The binder covers a mostly helical surface of a spore coat protein from Sporomusa, where leucine, isoleucine and methionine side chains lie among acidic and polar ones. It is a nanobody, and it meets this surface mainly through its three variable loops, CDR1, CDR2 and CDR3.

Target sequence: MNQTIPNSLTDRDIVMNMLKDSKFALNSMSMALMETTNSQLRDIITNDFMASINEHYALSDLAISKQWYMAYLTPQEQLRNQLLLINQTNNI

Starting nanobody: QVQLQESGGGLVQAGGSLRLSCTYSGQSFGFTIMGWFRQAPGKERETVATILTTLGSTQYADAVKGRFTISRDNAKDTVYLEMNSLKPEDTAVYYCASFNLRSLDSLWDNWGQGTQVTVSS

Predicted complex (target, then binder):
């Protein structure tokens, strides 16, 4: 029995799909930078690449804040969470 | 003070075409998701198409894929919805909305007044 609401495009779907497109575009730009030998073209692609990185961060931060995407804990936060779990399981 | 103004709605025969425009003013257009939404009488408002202003990544509702095209002109701070092969079920008030990527508090924080699209059979 299908319980899915038909043809719905949610905010989560929009942002997560834009993150996917952004990852693909960043990979493509990095490959283009490695292949180009023209200095003017390098400058154009570098500028587009940097703008796209900043936009990707904005999308990623939004997805994290909405709990749609949980991948980006800092190493310090990851370590802190591991130490907390060890302390809770070790009855000192 | 973001302001959005839609235009281009009207009455059209089934199979016909319309182009909607949405002008964005009051802030920089960058780092924004722009979207077209529609609401038919007695139905919930639904997303039609969205565009990421910097990269140009687009998303479409399944019901409009292949018939509608969203685009932007960053020099004019304008978003368009090209609607082709219109069907009576496309009849709705169409709204332009913006989603500021720098704000983590709100989704679709600015809305236009809407423009009526009516498709006759």
């Amino acid at each position: 029995m299908n319980q899915t609401i038909p043809n719905s495009l949610t905010d989560r779907d929009i942002v997560m799909n834009m993150l996917k497109d952004s990852k693909f575009a960043l990979n493509s730009m990095s490959m283009a930078l490695m292949e180009t030998t023209n200095s003017q073209l390098r400058d154009i692609i570098t500028n587009d690449f940097m703008a796209s990185i900043n936009e990707h961060y904005a999308l990623s931060d939004l997805a994290i804040s909405k709990q749609w995407y949980m991948a980006y804990l800092t190493p310090q936060e990851q370590l802190r969470n591991q130490l907390l779990l060890i302390n809770q399981t070790n009855n000192i | 003070q973001v302001q959005l103004q839609e235009s281009g709605g009207g009455l059209v025969q089934a199979g016909g075409s319309l182009r909607l425009s949405c002008t964005y003013s009051g802030q920089s257009f960058g780092f924004t998701i722009m979207g077209w939404f529609r609401q038919a009488p007695g139905k919930e408002r639904e997303t039609v198409a969205t565009i990421l202003t910097t990269l140009g990544s687009t998303q479409y509702a399944d019901a409009v894929k292949g018939r509608f095209t969203i685009s932007r002109d960053n020099a004019k701070d304008t978003v368009y919805l090209e609607m082709n092969s219109l069907k009576p079920e496309d009849t709705a008030v169409y709204y332009c909305a913006s989603f500021n990527l720098r704000s983590l508090d709100s989704l679709w924080d600015n809305w236009g007044q809407g423009t009526q699209v009516t498709v006759s059979s």

Numbering runs sequentially along each chain and follows no antibody scheme. Target residues are labelled as such, and all others belong to the binder. Every structure and binding outcome here is computed rather than measured.

## Candidate 1: L101→I

Is L101→I, in CDR3, a gain or a loss for binding?

Prediction: Seemingly neither, so the starting design stays. Leucine rests against target L59, while isoleucine also reaches target A58 and L62. Both are hydrophobic and alike in size, which may make them interchangeable here.

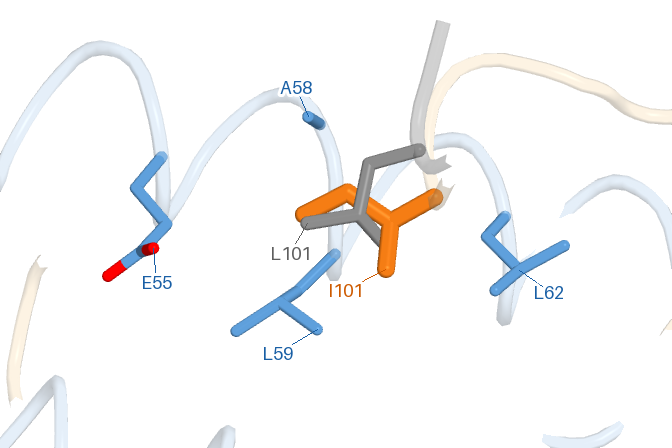
L101→I near target E55, A58, L59 and L62, with the old side chain gray, the new one orange and target residues blue. Each close-up shows one of several predicted models, with close polar atoms joined by dashes; the text follows the consensus of the predictions, so the two can differ.

## Candidate 2: S57→R

Does S57→R, in CDR2, bind worse than the best design so far?

Prediction: Yes, far worse. Serine sits against target D21 and hydrogen-bonds to it. Arginine might seem a natural partner for that acid, but it cannot be placed reliably, perhaps because the site is too tight.

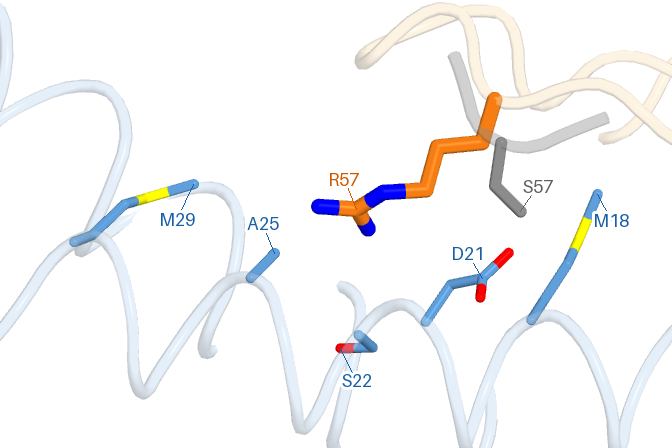
S57→R near target M18, D21, S22, A25 and M29.

## Candidate 3: I33→M and L55→P

True or false: I33→M in CDR1, together with L55→P in CDR2, changes binding very little.

Prediction: False; binding deteriorates. Methionine keeps the contact with target M18 and adds target I14. Proline loses leucine's contact with target S22 and its backbone hydrogen bond to target E55, and T54's side-chain bond to that glutamate also goes. Proline has no backbone NH to donate, making it the likelier culprit, though neither change is tested alone.

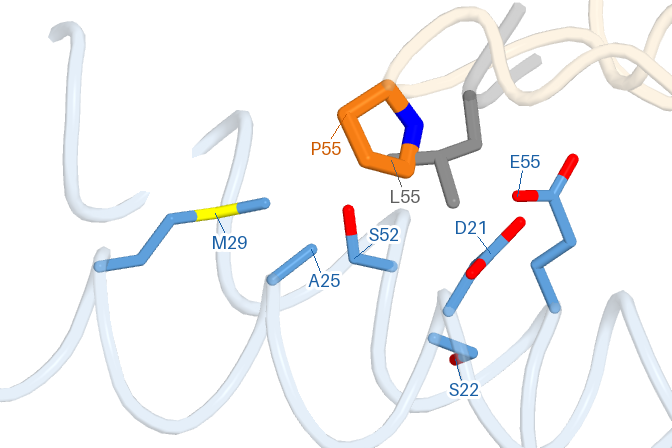
L55→P near target D21, S22, A25 and E55.

## Candidate 4: L107→A

How does binding shift, if at all, with L107→A in CDR3?

Prediction: It shifts upward, and the change is carried forward. Leucine lies against target D11, whereas alanine makes no lasting contact, and L104 also loses touch with target L62. Lost contacts do not explain a gain, although leucine may have fitted poorly beside the charged aspartate.

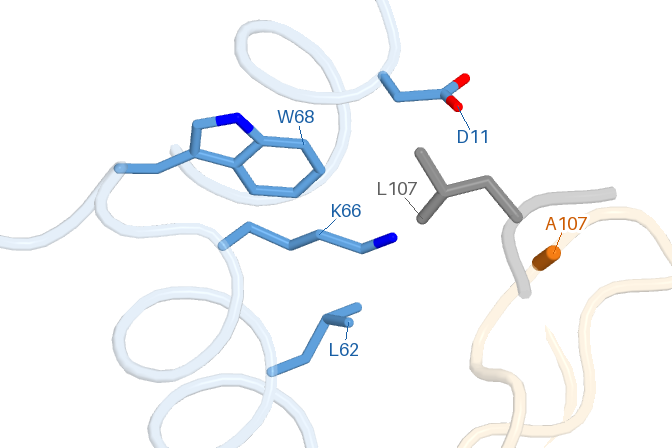
L107→A near target D11, L62, K66 and W68.

## Candidate 5: F99→H

What's the binding outcome of F99→H in CDR3?

Prediction: A reduction. Phenylalanine packs against target L62, which the smaller, more polar histidine only grazes. A new contact between L104 and target D61 apparently cannot make up for that hydrophobic pairing.

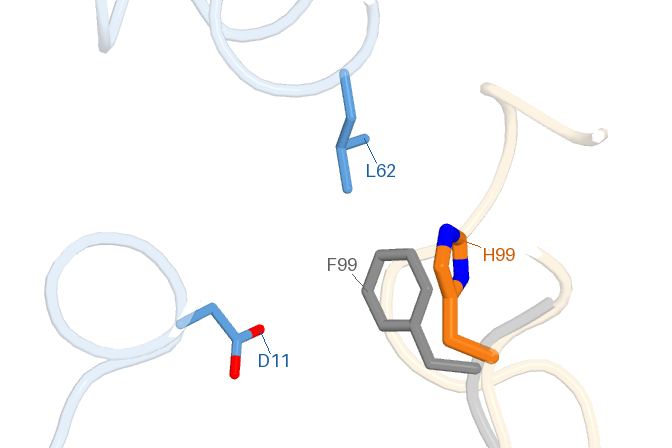
F99→H near target D11 and L62.

## Candidate 6: L52→F

Would you call L52→F, in CDR2, a gain or a loss?

Prediction: Seemingly a large loss. Leucine nestles among target M18, E55 and L59, while the phenylalanine variant has no dependable modelled arrangement. A rigid ring probably overfills this space, despite being hydrophobic too.

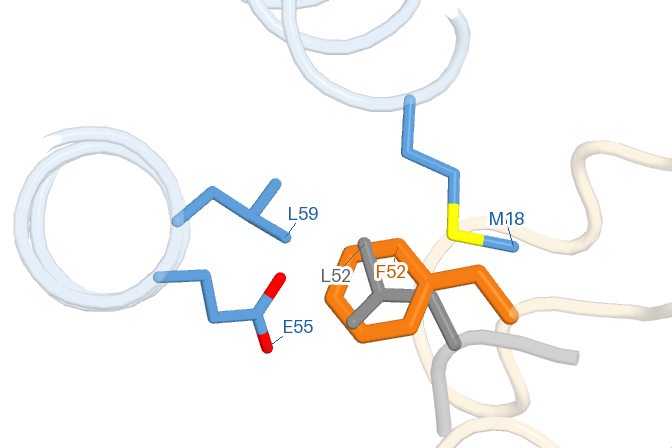
L52→F near target M18, E55 and L59.

## Candidate 7: I33→F and T54→I

Is the candidate with I33→F in CDR1 and T54→I in CDR2 worse than the best design so far?

Prediction: Yes, much worse. Phenylalanine spreads from target M18 onto target I14, V15 and L59. Isoleucine keeps the backbone hydrogen bond to target E55 but lacks threonine's hydroxyl for the side-chain bond. Crowding at 33 or a greasy group beside the acid could be responsible; either way, more contacts need not mean a better fit.

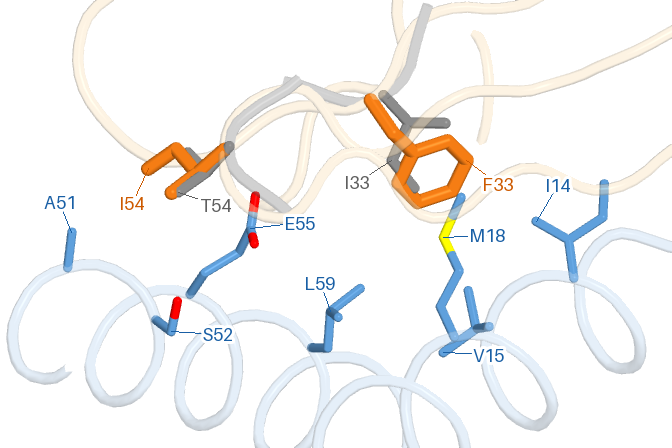
T54→I and I33→F near target I14, V15, M18, A51, E55 and L59.

## Candidate 8: R102→V

True or false: R102→V, in CDR3, makes little difference to binding.

Prediction: True, and arginine stays. It only brushes target N54, and valine only brushes target A58, suggesting a peripheral position.

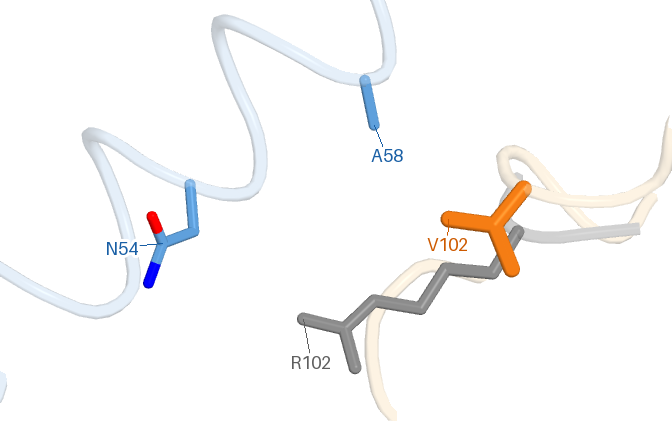
R102→V near target N54 and A58.

## Candidate 9: S57→K

Which way, if any, does binding move with S57→K in CDR2?

Prediction: Sharply downward. Lysine replaces serine's short hydrogen-bonding link to target D21 and, like arginine, finds no trustworthy placement. Together they suggest that compactness matters more here than opposite charge.

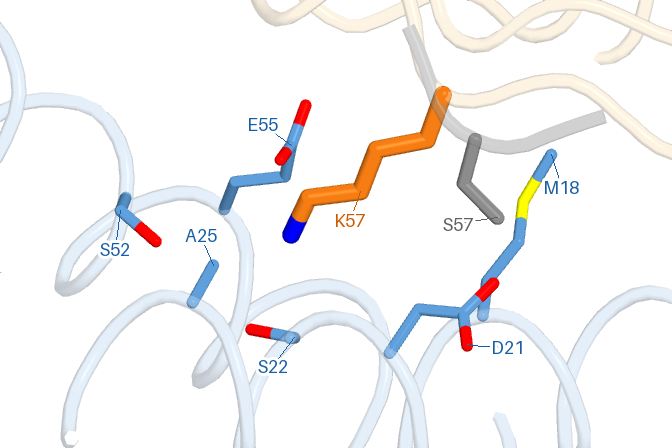
S57→K near target M18, D21, S22 and E55.

## Candidate 10: T54→D

What does T54→D, in CDR2, do to binding?

Prediction: No meaningful shift, so it is not kept. Threonine hydrogen-bonds to target E55, whereas aspartate puts a like charge beside it. L55 loses its backbone bond to that glutamate, and both L52 and L55 lose some packing. The contacts do not explain why this is tolerated.

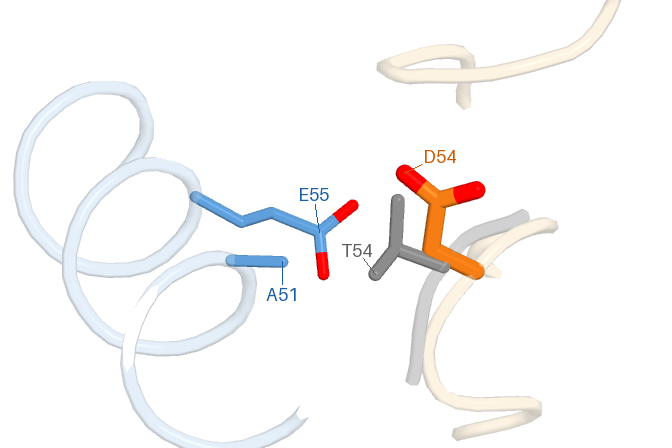
T54→D near target A51 and E55.

## Candidate 11: I33→K

In your view, is I33→K in CDR1 a gain or a loss?

Prediction: Seemingly a heavy loss. Isoleucine lies against target M18, while lysine's placement is uncertain. Burying a charge in this hydrophobic patch is a plausible cost.

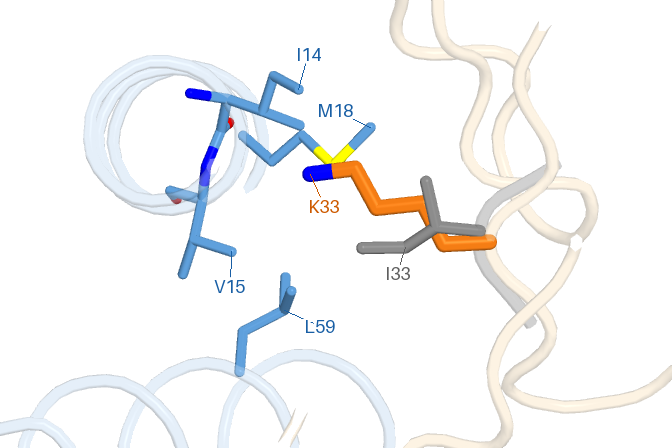
I33→K, laid onto the earlier design's pose, near target I14, V15, M18 and L59.

## Candidate 12: T58→R

Does T58→R, in CDR2, bind worse than the best design so far?

Prediction: No, they're comparable, and threonine stays. Either side chain hardly reaches target D21, though neighbouring S57 gains a contact with target M18. Arginine probably has room here that it lacks at 57.

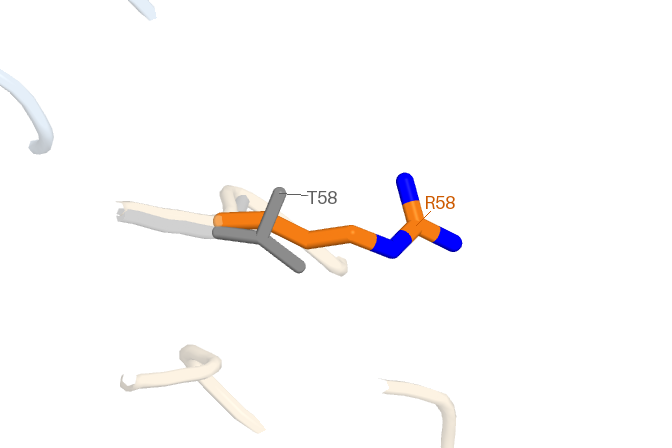
T58→R, with no target residue close enough to be drawn.

## Candidate 13: G30→S and A107→F

True or false: G30→S in CDR1, with A107→F in CDR3, leaves binding much the same.

Prediction: False; binding improves, and both changes are carried forward. Position 30 makes no steady contact before or after. Phenylalanine reaches target D11, V15, L62 and W68, which alanine leaves untouched, and S57 and Q59 gain contacts with target M18. The ring may succeed by finding hydrophobic partners that the original leucine missed, but its effect cannot be separated from serine's.

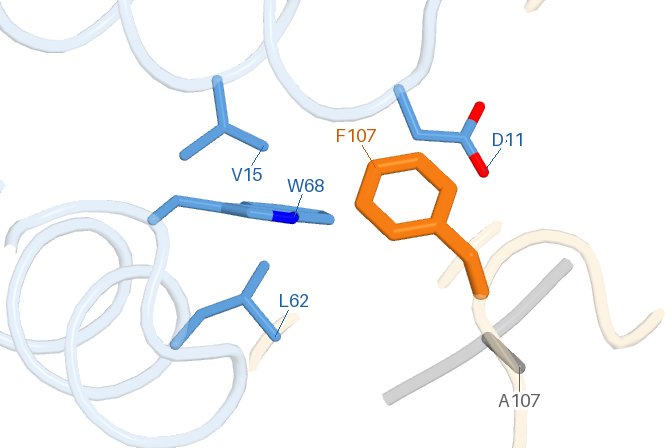
A107→F near target D11, V15, L62 and W68.

## Candidate 14: T54→G

Can you tell how binding shifts, if at all, with T54→G in CDR2?

Prediction: It shifts upward, and glycine is kept. Threonine's packing against target A51 and E55 disappears along with its side-chain hydrogen bond, but the backbone bond to target E55 remains. Glycine's flexibility may let the loop settle more comfortably, something contacts alone cannot show.

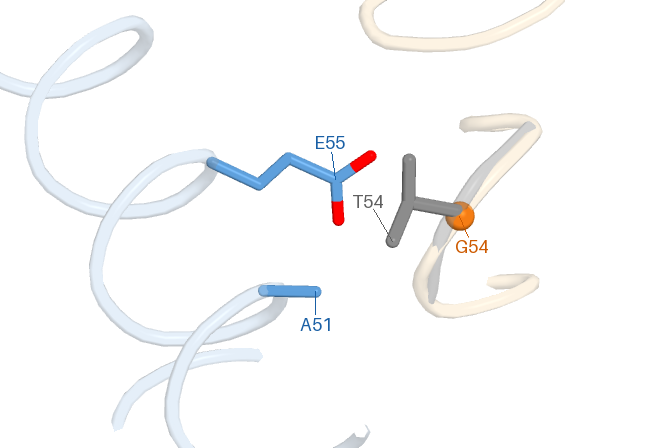
T54→G near target A51 and E55.

## Candidate 15: F99→Y

What's the outcome for binding of F99→Y in CDR3?

Prediction: No meaningful shift, so phenylalanine stays. Both rings lean on target L62, though L101 loses contact with target A58. Unlike histidine, tyrosine preserves the six-membered ring that seems to suit this spot.

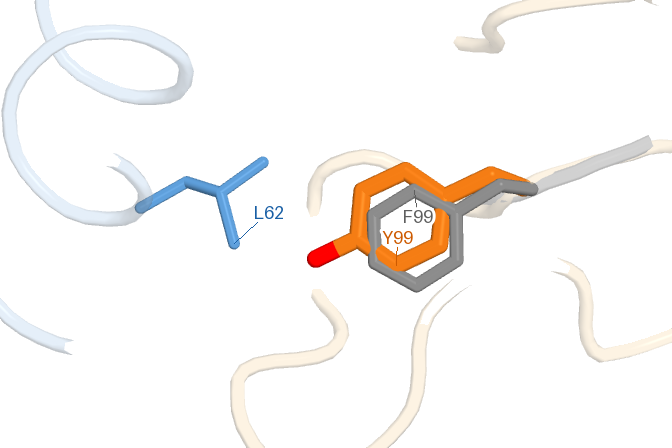
F99→Y near target L62.

## Candidate 16: F31→L

Does F31→L, in CDR1, bring a gain or a loss?

Prediction: Seemingly a wash, and it is not adopted. Phenylalanine covers target N54, E55 and A58, while leucine touches only the glutamate. The ring's extra reach appears to add little.

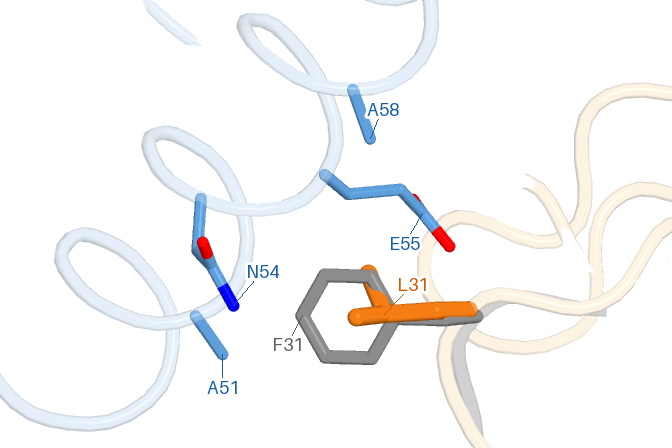
F31→L near target A51, N54, E55 and A58.

## Candidate 17: T50→G and L52→K

Is the CDR2 pair T50→G and L52→K worse for binding than the best design so far?

Prediction: Yes, by a wide margin. Glycine gives up threonine's contact with target I14. Lysine keeps leucine's neighbours and forms a salt bridge with target E55, but G54 loses its backbone bond to that residue, and L55 and Q59 lose some packing. The salt bridge seemingly cannot offset this disruption, though neither change can be blamed alone.

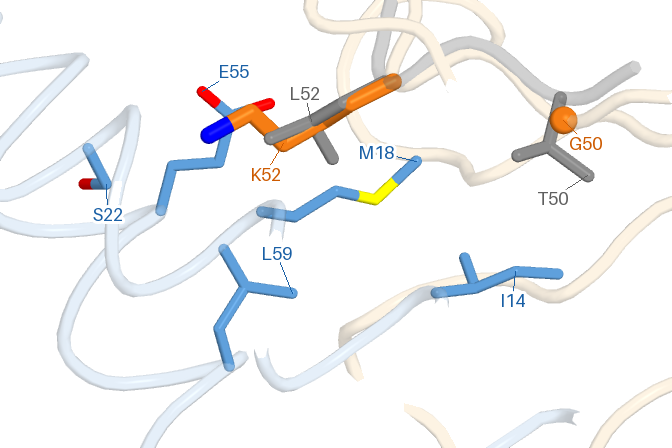
L52→K and T50→G near target I14, M18, S22, E55 and L59.

## Candidate 18: L55→F

True or false: L55→F, in CDR2, hardly alters binding.

Prediction: False; binding weakens. Phenylalanine keeps the backbone bond to target E55 and contacts with target S22 and A25, but trades packing against target D21 for target E55. L52 also loses contact with target L59, suggesting that the larger ring nudges the loop aside.

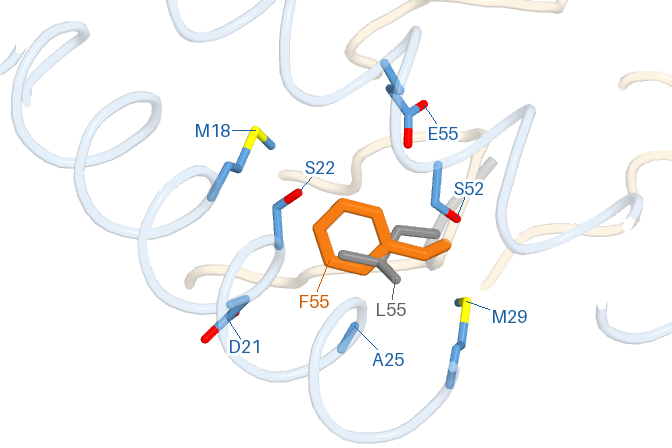
L55→F near target D21, S22, A25 and E55.

## The resulting design

Candidate 14 is the best overall and is predicted to bind far better than the start, from which it differs by G30→S, T54→G and L107→F.

Final sequence: QVQLQESGGGLVQAGGSLRLSCTYSGQSFSFTIMGWFRQAPGKERETVATILTGLGSTQYADAVKGRFTISRDNAKDTVYLEMNSLKPEDTAVYYCASFNLRSLDSFWDNWGQGTQVTVSS

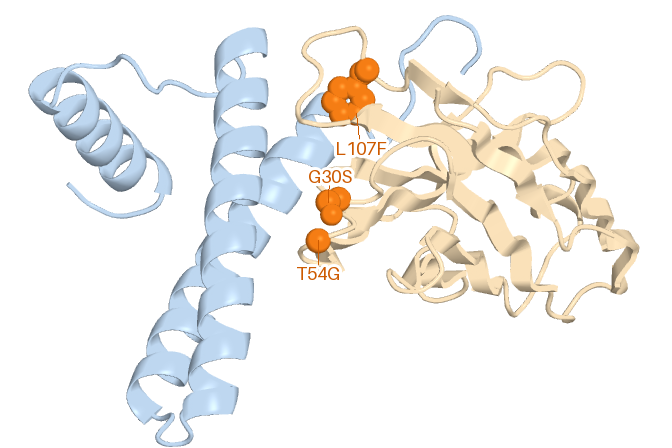
The final complex, with the target pale blue, the binder pale orange and side chains that differ from the start as orange spheres.

## What this target wants

The predictions favor moderately sized hydrophobic side chains at the centre: I33 and L52 against target M18, and L55 against target S22 and A25. In CDR3 they favor phenylalanine or tyrosine at 99 against target L62. Phenylalanine at 107, tested only alongside S30, extends that packing to target V15 and W68.

At the acidic residues, they favor compact hydrogen-bonding partners: S57 for target D21, and the backbone of G54 and L55 for target E55. T47, Q59 and W108 supply further modelled hydrogen bonds, though their importance is untested. Positions 31, 58, 101 and 102 tolerate the changes tried.

The predictions argue against long positive side chains at 33 and 57, phenylalanine at 52 and 55, and histidine at 99. On the weaker evidence of paired changes, they also discourage proline at 55, lysine at 52 with glycine at 50, and phenylalanine at 33 with isoleucine at 54.